# Antibody Fv design against the Xanthomonadaceae Nif11-like leader peptide domain-containing protein

Target sequence: MTQFNIRLDQRLDDLATFERRLQAQDPAALADTDASDILRVSTSLGEDEIAASLRMAGHTGETVQIERQASTCCGGCGG

Starting Fv, with heavy and light chains each numbered sequentially: VH: QVQLVQSGAEVKKPGASVKVSCKAFGYTFTSHSMHWVRQAPGQGLEWVGWILANRGATNYAQKFQGRVTMTRDTSISTAYMELSRLRSDDTAVYYCARFELDLFAFDIWGQGTMVTVSS VL: DIQMTQSPSSVSASVGDRVTIACRASESIDDELNWYQQRPGKAPQLLIYAASTLQSGVPSRFSGSGSGTDFTLTINSLQPEDFATYYCQQVFKQPWTFGGGTKLEIK

Structure prediction before any mutation:
């Protein structure tokens, strides 16, 4: 699983549909929007698959900035 | 010009493994995922799973989890599917298929590889 | 799992006829339905994606329609080269599943 932060010039209209389309390829994919309106994606898919799903949702490459996040260990995994 | 060329037919005994190759021509191999679909004689199509050519990440249908391994070698634009602990009901033609994201469909298929499992 | 049911399982028709093949999903798949043609001894070939959009190079006598659970493939003015088996496929939810196929025989 890789984490991606995605900047869009407009907020995604239907997050649930976007997440479902990712899950059609990767059932473990998750998508949400943080407090700063950054779209966050966790998936085994790559940038090309995320970009294609965004295009299907009306967000094209010029207005889309996909940032792959460095792998992080859960620093507080413990009770 | 865009095509997928698969390795030749295989005859195997139950319990053995088979590894089928799929070489891509005429497009950037790392721009697409490669899927595998099988077809038992006289029957329909069954999706097996995919591999991302650029990252090597995989996703397998639950039915094949634990028995299938998909790999690729980007230097020769080739994807592989290995199926282990073969049974007679694994007898099928195995196809590789390019998944085109903008169509959300398999737009290019290999010619198929017949794998026959018999004692 | 989403079950895809095709009907009829086989059909015989004459050159020039109009043929309609049905595909029904066990739950809504929106328009995420593809059609493939498989000629005897050959790999499948994409005909239609997104329920109704023709793949490049596919003759205009092929058309697809439907959304939700009920889909059709129509072949107008059947030609000898249309002898094949036709499969629908949903790509809405894994595992991706195919219909059982419809074998079209030309009289």
């Amino acid at each position: 699983m890789t984490q991606f932060n995605i900047r869009l010039d407009q907020r995604l209209d239907d997050l649930a549909t976007f997440e479902r389309r990712l899950q059609a390829q990767d059932p473990a994919a998750l998508a949400d929007t943080d407090a700063s309106d950054i779209l966050r994606v966790s998936t085994s898919l790559g940038e090309d698959e995320i970009a294609a799903s965004l295009r299907m949702a009306g967000h094209t490459g010029e207005t889309v900035q996909i940032e792959r996040q460095a792998s992080t260990c859960c620093g507080g995994c413990g009770g | 010009q865009v095509q997928l060329v698969q390795s030749g037919a295989e005859v195997k005994k139950p319990g053995a493994s088979v590894k089928v190759s799929c070489k891509a021509f005429g497009y950037t191999f790392t721009s697409h995922s490669m899927h595998w679909v099988r077809q038992a004689p006289g029957q329909g199509l069954e999706w097996v799973g995919w591999i991302l050519a650029n990252r090597g990440a995989t996703n397998y249908a639950q039915k094949f989890q634990g028995r299938v391994t998909m790999t690729r070698d980007t230097s020769i634009s080739t994807a592989y599917m290995e199926l282990s602990r073969l049974r007679s009901d694994d007898t099928a033609v195995y196809y590789c298929a390019r998944f085109e994201l903008d169509l959300f469909a398999f737009d290019i298929w290999g010619q198929g590889t017949m794998v026959t499992v018999s004692s | 799992d989403i079950q895809m049911t095709q009907s009829p399982s086989s059909v015989s028709a004459s050159v020039g006829d109009r043929v309609t093949i049905a595909c029904r999903a066990s739950e809504s798949i929106d328009d995420e339905l593809n059609w493939y043609q498989q000629r005897p001894g050959k790999a499948p070939q994409l005909l239609i994606y997104a329920a109704s959009t023709l793949q490049s190079g596919v003759p205009s006598r092929f058309s697809g329609s439907g959304s939700g659970t009920d889909f059709t493939l129509t072949i107008n003015s059947l030609q000898p080269e249309d002898f094949a088996t036709y499969y629908c496929q949903q790509v809405f939810k894994q595992p991706w599943t195919f219909g059982g196929g419809t074998k079209l025989e030309i009289k």

All structures and binding outcomes here are predicted rather than measured.

## Heavy N59Y with light E32A

Heavy N59Y with light E32A sharply reduces predicted binding, and the starting Fv remains the parent sequence. Heavy N59 only grazes target Q25, D26 and P27, whereas light E32 forms salt bridges with target R20 and R21. Losing that charge pairing is a plausible cause, but the mutant has no reliable pose and the bulkier tyrosine may contribute.

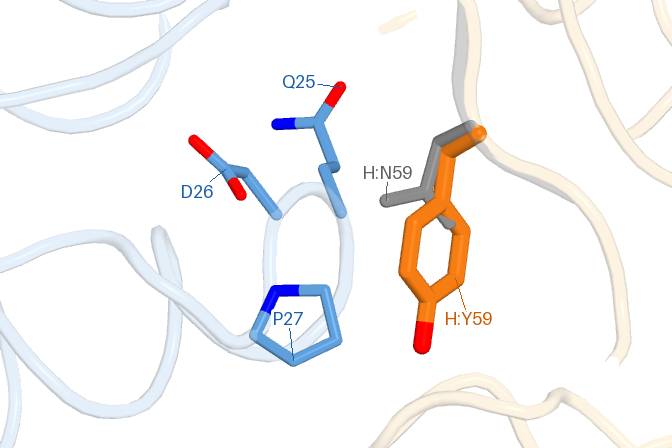
Heavy N59Y overlaid on the parent pose near target Q25, D26 and P27, with the old side chain gray, the new orange and target residues blue. In every panel, a dashed line is a polar contact in that particular model; the description keeps to bonds found in a majority of the models.

## Heavy R55T/N59L/F99W with light V91S

Heavy R55T/N59L/F99W with light V91S is a far poorer predicted binder and cannot be placed with confidence. Threonine cannot keep the salt bridge from heavy R55 to target E47. The other replaced residues only brush the target, though any could share the blame.

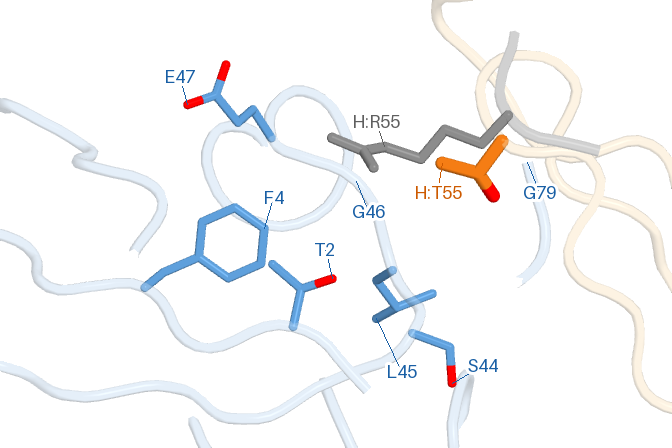
Heavy R55T near target T2, F4 and S44 through E47.

## Heavy F99N/L101V/F104H with light W96Y

The modelled interface deteriorates severely with heavy F99N/L101V/F104H and light W96Y. In the parent, heavy L101 lies against target D48, E49 and A52, while heavy F104 and light W96 cover target A24 and Q25. Smaller or more polar replacements probably weaken this packing, but no dependable pose emerges.

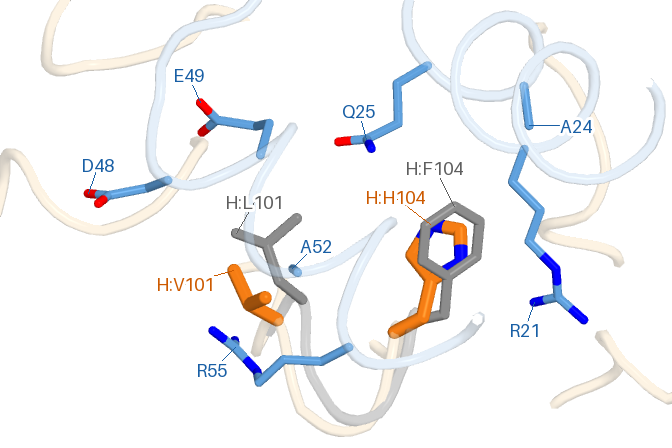
Heavy L101V/F104H overlaid on the parent pose near target A24, Q25, D48, E49 and A52.

## Heavy F99K

Heavy F99K improves predicted binding and enters the parent sequence. Both side chains only skim target Q25, so direct contact does not explain the gain. Elsewhere, heavy S31 and R55 gain hydrogen bonds to target D48 and T2 respectively, and heavy F104 meets target R21. These may outweigh the lost packing of heavy W50 and the lost salt bridge to target E47.

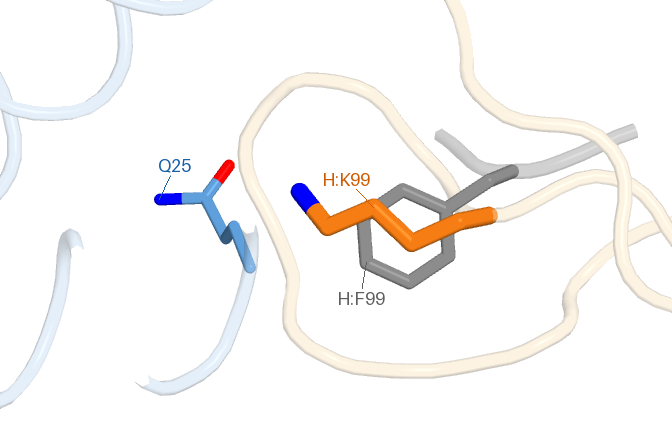
Heavy F99K beside target Q25.

## Heavy S31Y

Heavy S31Y is expected to reduce affinity. The CDR-H1 serine sits against target D48 and hydrogen-bonds to it, while tyrosine only grazes target D48 and E49. Its hydroxyl probably extends too far to keep the bond, and new packing by heavy W50 and L52 does not compensate.

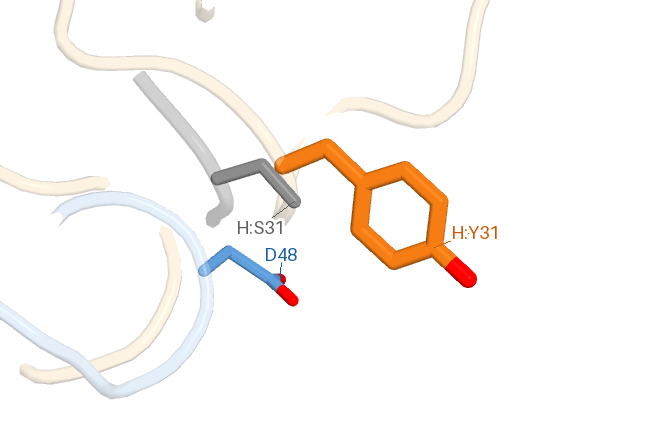
Heavy S31Y beside target D48.

## Heavy D102M with light W96I

With heavy D102M and light W96I, predicted binding is greatly reduced and the pose becomes uncertain. Methionine lacks the charge that pairs heavy D102 with target R55, and isoleucine cannot donate tryptophan's hydrogen bond to the target A24 backbone. Either loss could be responsible.

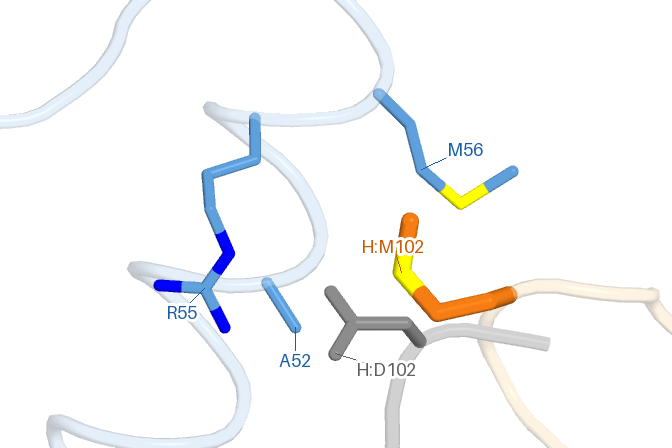
Heavy D102M near target A52, R55 and M56.

## Light W96F

Light W96F alone makes a much poorer predicted binder. Phenylalanine still rests on target A24 but, lacking the indole NH, loses the hydrogen bond to its backbone. Heavy F104 also loses its packing against target R21 and A24, suggesting a disturbance that spreads to CDR-H3.

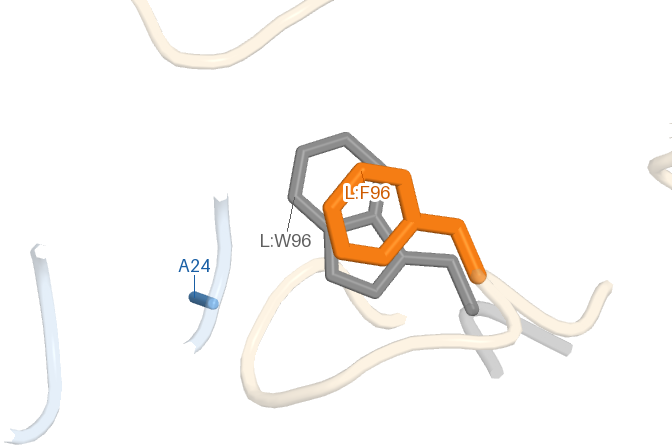
Light W96F beside target A24.

## Heavy H32K/R55D with light F92E/Q94L

Heavy H32K/R55D with light F92E/Q94L is expected to reduce affinity greatly. In the parent, heavy R55 hydrogen-bonds to target T2, light F92 lies against target R20, and light Q94 bonds to the backbone of target A24 and Q25. The mutant has no trustworthy pose, leaving the cause unresolved.

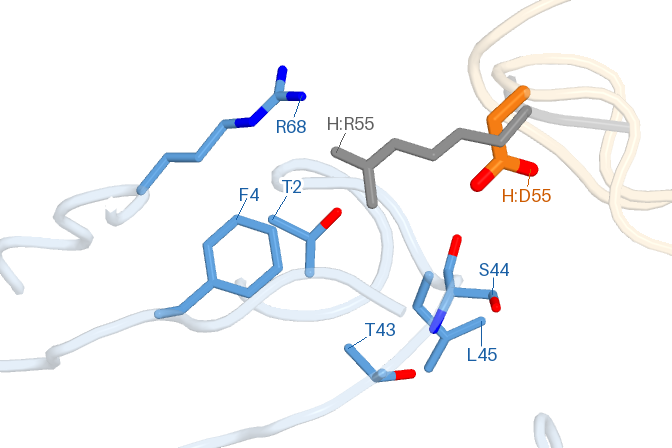
Heavy R55D overlaid on the parent pose near target T2, S44, L45 and R68.

## Light E32D

Predicted binding is essentially unchanged by light E32D, and the parent sequence keeps glutamate. The shorter aspartate retains the salt bridge to target R20 but loses that to R21, suggesting that the latter is dispensable here.

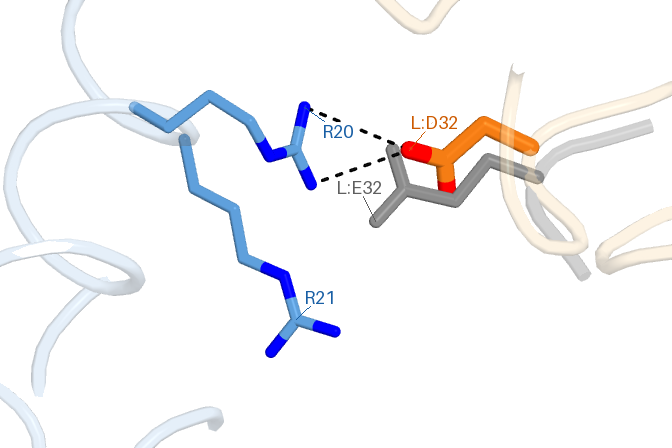
Light E32D beside target R20 and R21.

## Heavy N54D with light Q94I

The modelled interface improves with heavy N54D and light Q94I, and both are carried forward. Isoleucine gives up glutamine's bond to the target Q25 backbone but fits against target Q25 and P27, while its own backbone bonds to target A24. Heavy W50 and L52 gain packing around target L45 and G46. Heavy D54 brings a like charge near target E47, so better packing may be offsetting some repulsion, though neither mutation is tested alone.

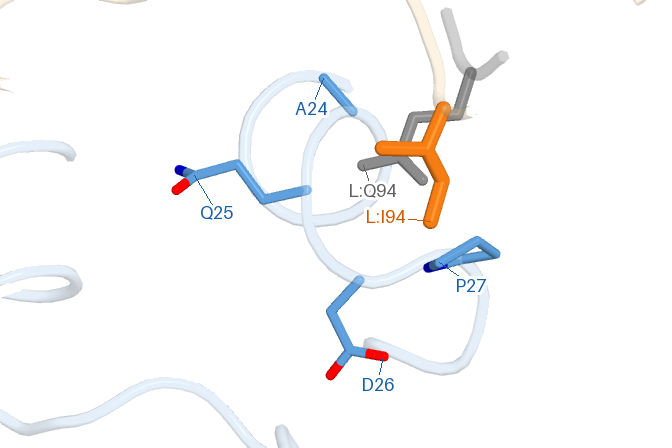
Light Q94I beside target A24 through P27.

## Heavy S33N/E100D with light E32D/W96F

Heavy S33N/E100D with light E32D/W96F is a better predicted binder and becomes the parent sequence. Whereas heavy S33 only brushes target E49, asparagine hydrogen-bonds to target Q25, as heavy H35 now does. Light D32 pairs with both target R20 and R21, and heavy position 100 has no lasting contact before or after.

Light F96 again loses the bond to target A24, but packs against A24 and Q25. The new bonds to target Q25 may explain why a mutation so costly earlier is tolerated in this combination.

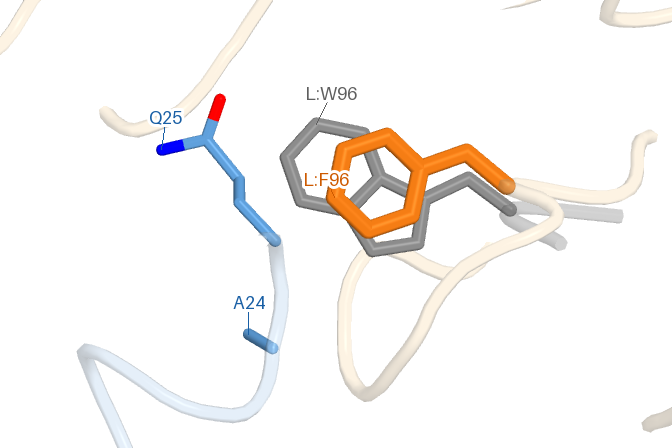
Light W96F beside target A24 and Q25.

## Heavy N33Q/K99D with light F92L/I94S

Predicted binding falls steeply with heavy N33Q/K99D and light F92L/I94S, leaving no reliable pose. In the parent, heavy K99 now forms a salt bridge with target E49, which aspartate would probably repel. Lengthening heavy N33 and shrinking the light side chains beside target R20 and P27 could also hurt.

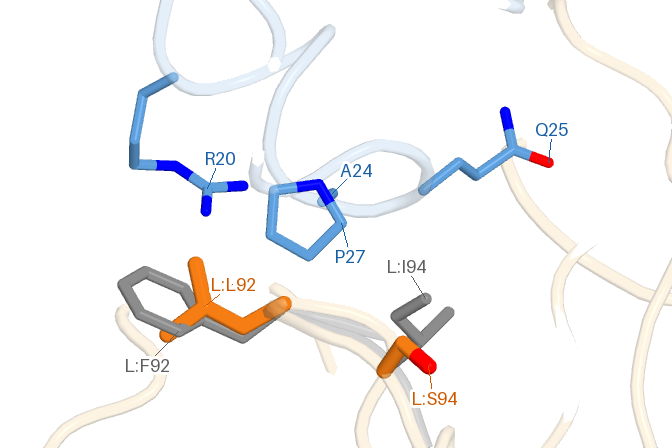
Light F92L/I94S overlaid on the parent pose near target R20, A24, Q25 and P27.

## Heavy S31E/K99H/L101V with light F92L

Heavy S31E/K99H/L101V with light F92L is a far poorer predicted binder. Glutamate replaces a hydrogen-bond donor beside acidic target D48, mostly neutral histidine is a weak partner for target E49, and valine and leucine trim packing side chains. Without a convincing pose, these remain possible causes.

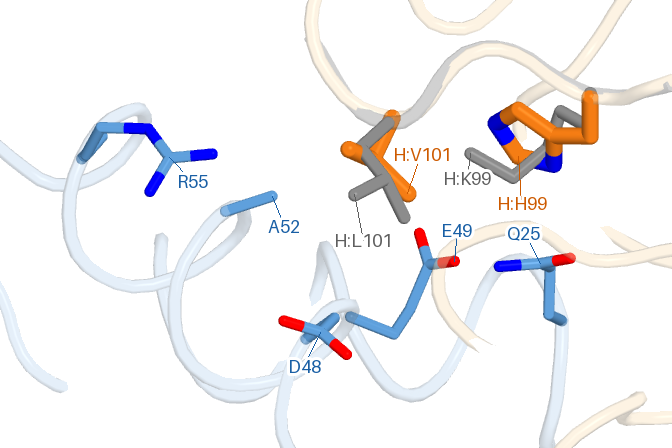
Heavy K99H/L101V overlaid on the parent pose near target Q25, D48 and E49.

## Heavy F104P

The modelled interface deteriorates with heavy F104P. Phenylalanine spans target R21, A24 and Q25, whereas proline makes no stable contact, and salt bridges to target R21 and E47 also disappear. This helix face appears to favor a broad nonpolar side chain, although proline may also distort the loop.

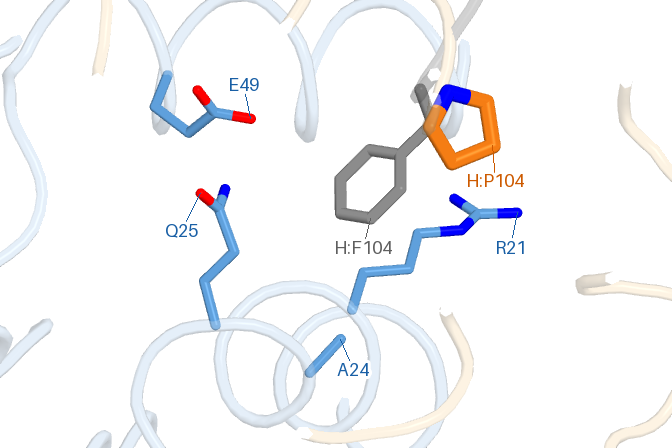
Heavy F104P near target R21, A24, Q25 and E49.

## Heavy F104Q with light F96Y

A large loss of affinity is expected from heavy F104Q with light F96Y. Both parent rings cover target A24 and Q25, and the replacements add polar groups that may be costly to bury. The pose is too uncertain to confirm this.

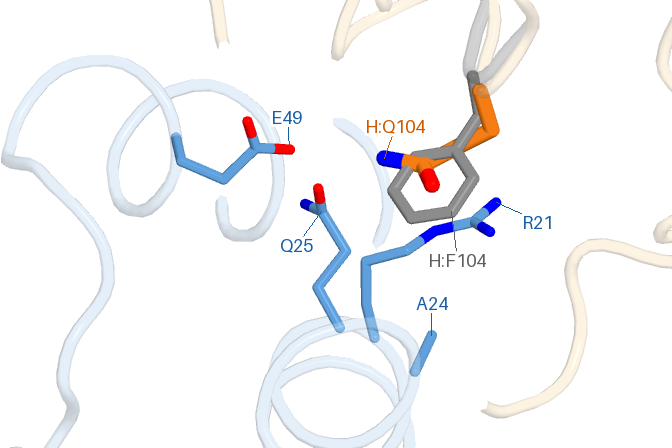
Heavy F104Q overlaid on the parent pose near target R21, A24, Q25 and E49.

## Heavy K99D with light K93R

Heavy K99D with light K93R strongly reduces predicted binding and yields no dependable pose. Light K93 only grazes target A24, and arginine preserves its charge. Reversing the charge paired with target E49 is therefore the likelier cause, though it is not isolated.

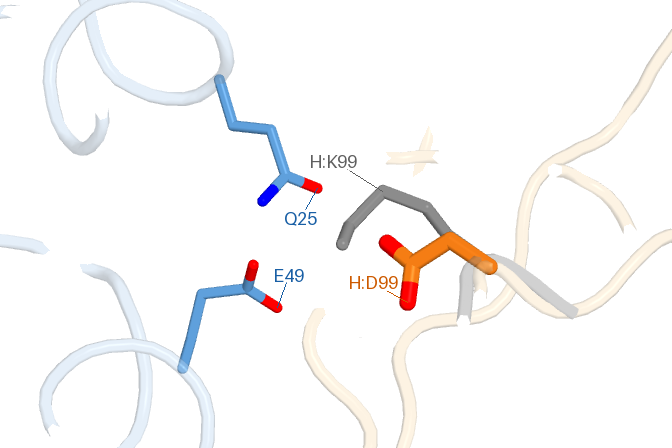
Heavy K99D overlaid on the parent pose near target Q25 and E49.

## Heavy S33N/N54D/F99K/E100D with light E32D/Q94I/W96F

The best design carries these mutations and is a far better predicted binder than the starting Fv, with a confidently modelled interface.

Final sequence: VH: QVQLVQSGAEVKKPGASVKVSCKAFGYTFTSHNMHWVRQAPGQGLEWVGWILADRGATNYAQKFQGRVTMTRDTSISTAYMELSRLRSDDTAVYYCARKDLDLFAFDIWGQGTMVTVSS VL: DIQMTQSPSSVSASVGDRVTIACRASESIDDDLNWYQQRPGKAPQLLIYAASTLQSGVPSRFSGSGSGTDFTLTINSLQPEDFATYYCQQVFKIPFTFGGGTKLEIK

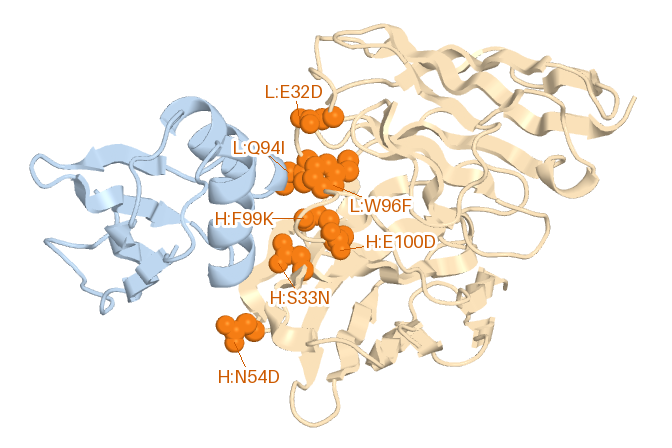
The final complex, with the target pale blue, the binder pale orange and side chains that differ from the start as orange spheres.

The predictions favor nonpolar cover over target A24, Q25 and P27 from heavy F104 and light I94 and F96, with heavy N33 and H35 hydrogen-bonding to target Q25. Heavy W50, L52 and A57 cover the target loop from S44 to G46, light F92 lies against target R20, and heavy L101 against target D48 and E49.

They also favor complementary charges: an acid at light 32 for target R20 and R21, heavy K99 for target E49, and heavy D102 for target R55. Heavy D54 and R55 pair with target R68 and E47 respectively, although each also sits near a like charge. A small hydroxyl side chain at heavy 31 suits target D48.

Single mutations argue against tyrosine at heavy 31 and proline at heavy 104. Combined mutants suggest, less firmly, avoiding an acid at heavy 99, tyrosine at light 96 and neutral replacements for salt-bridging residues. Phenylalanine at light 96 is favored only alongside other mutations, so it needs reassessing whenever its neighbours change.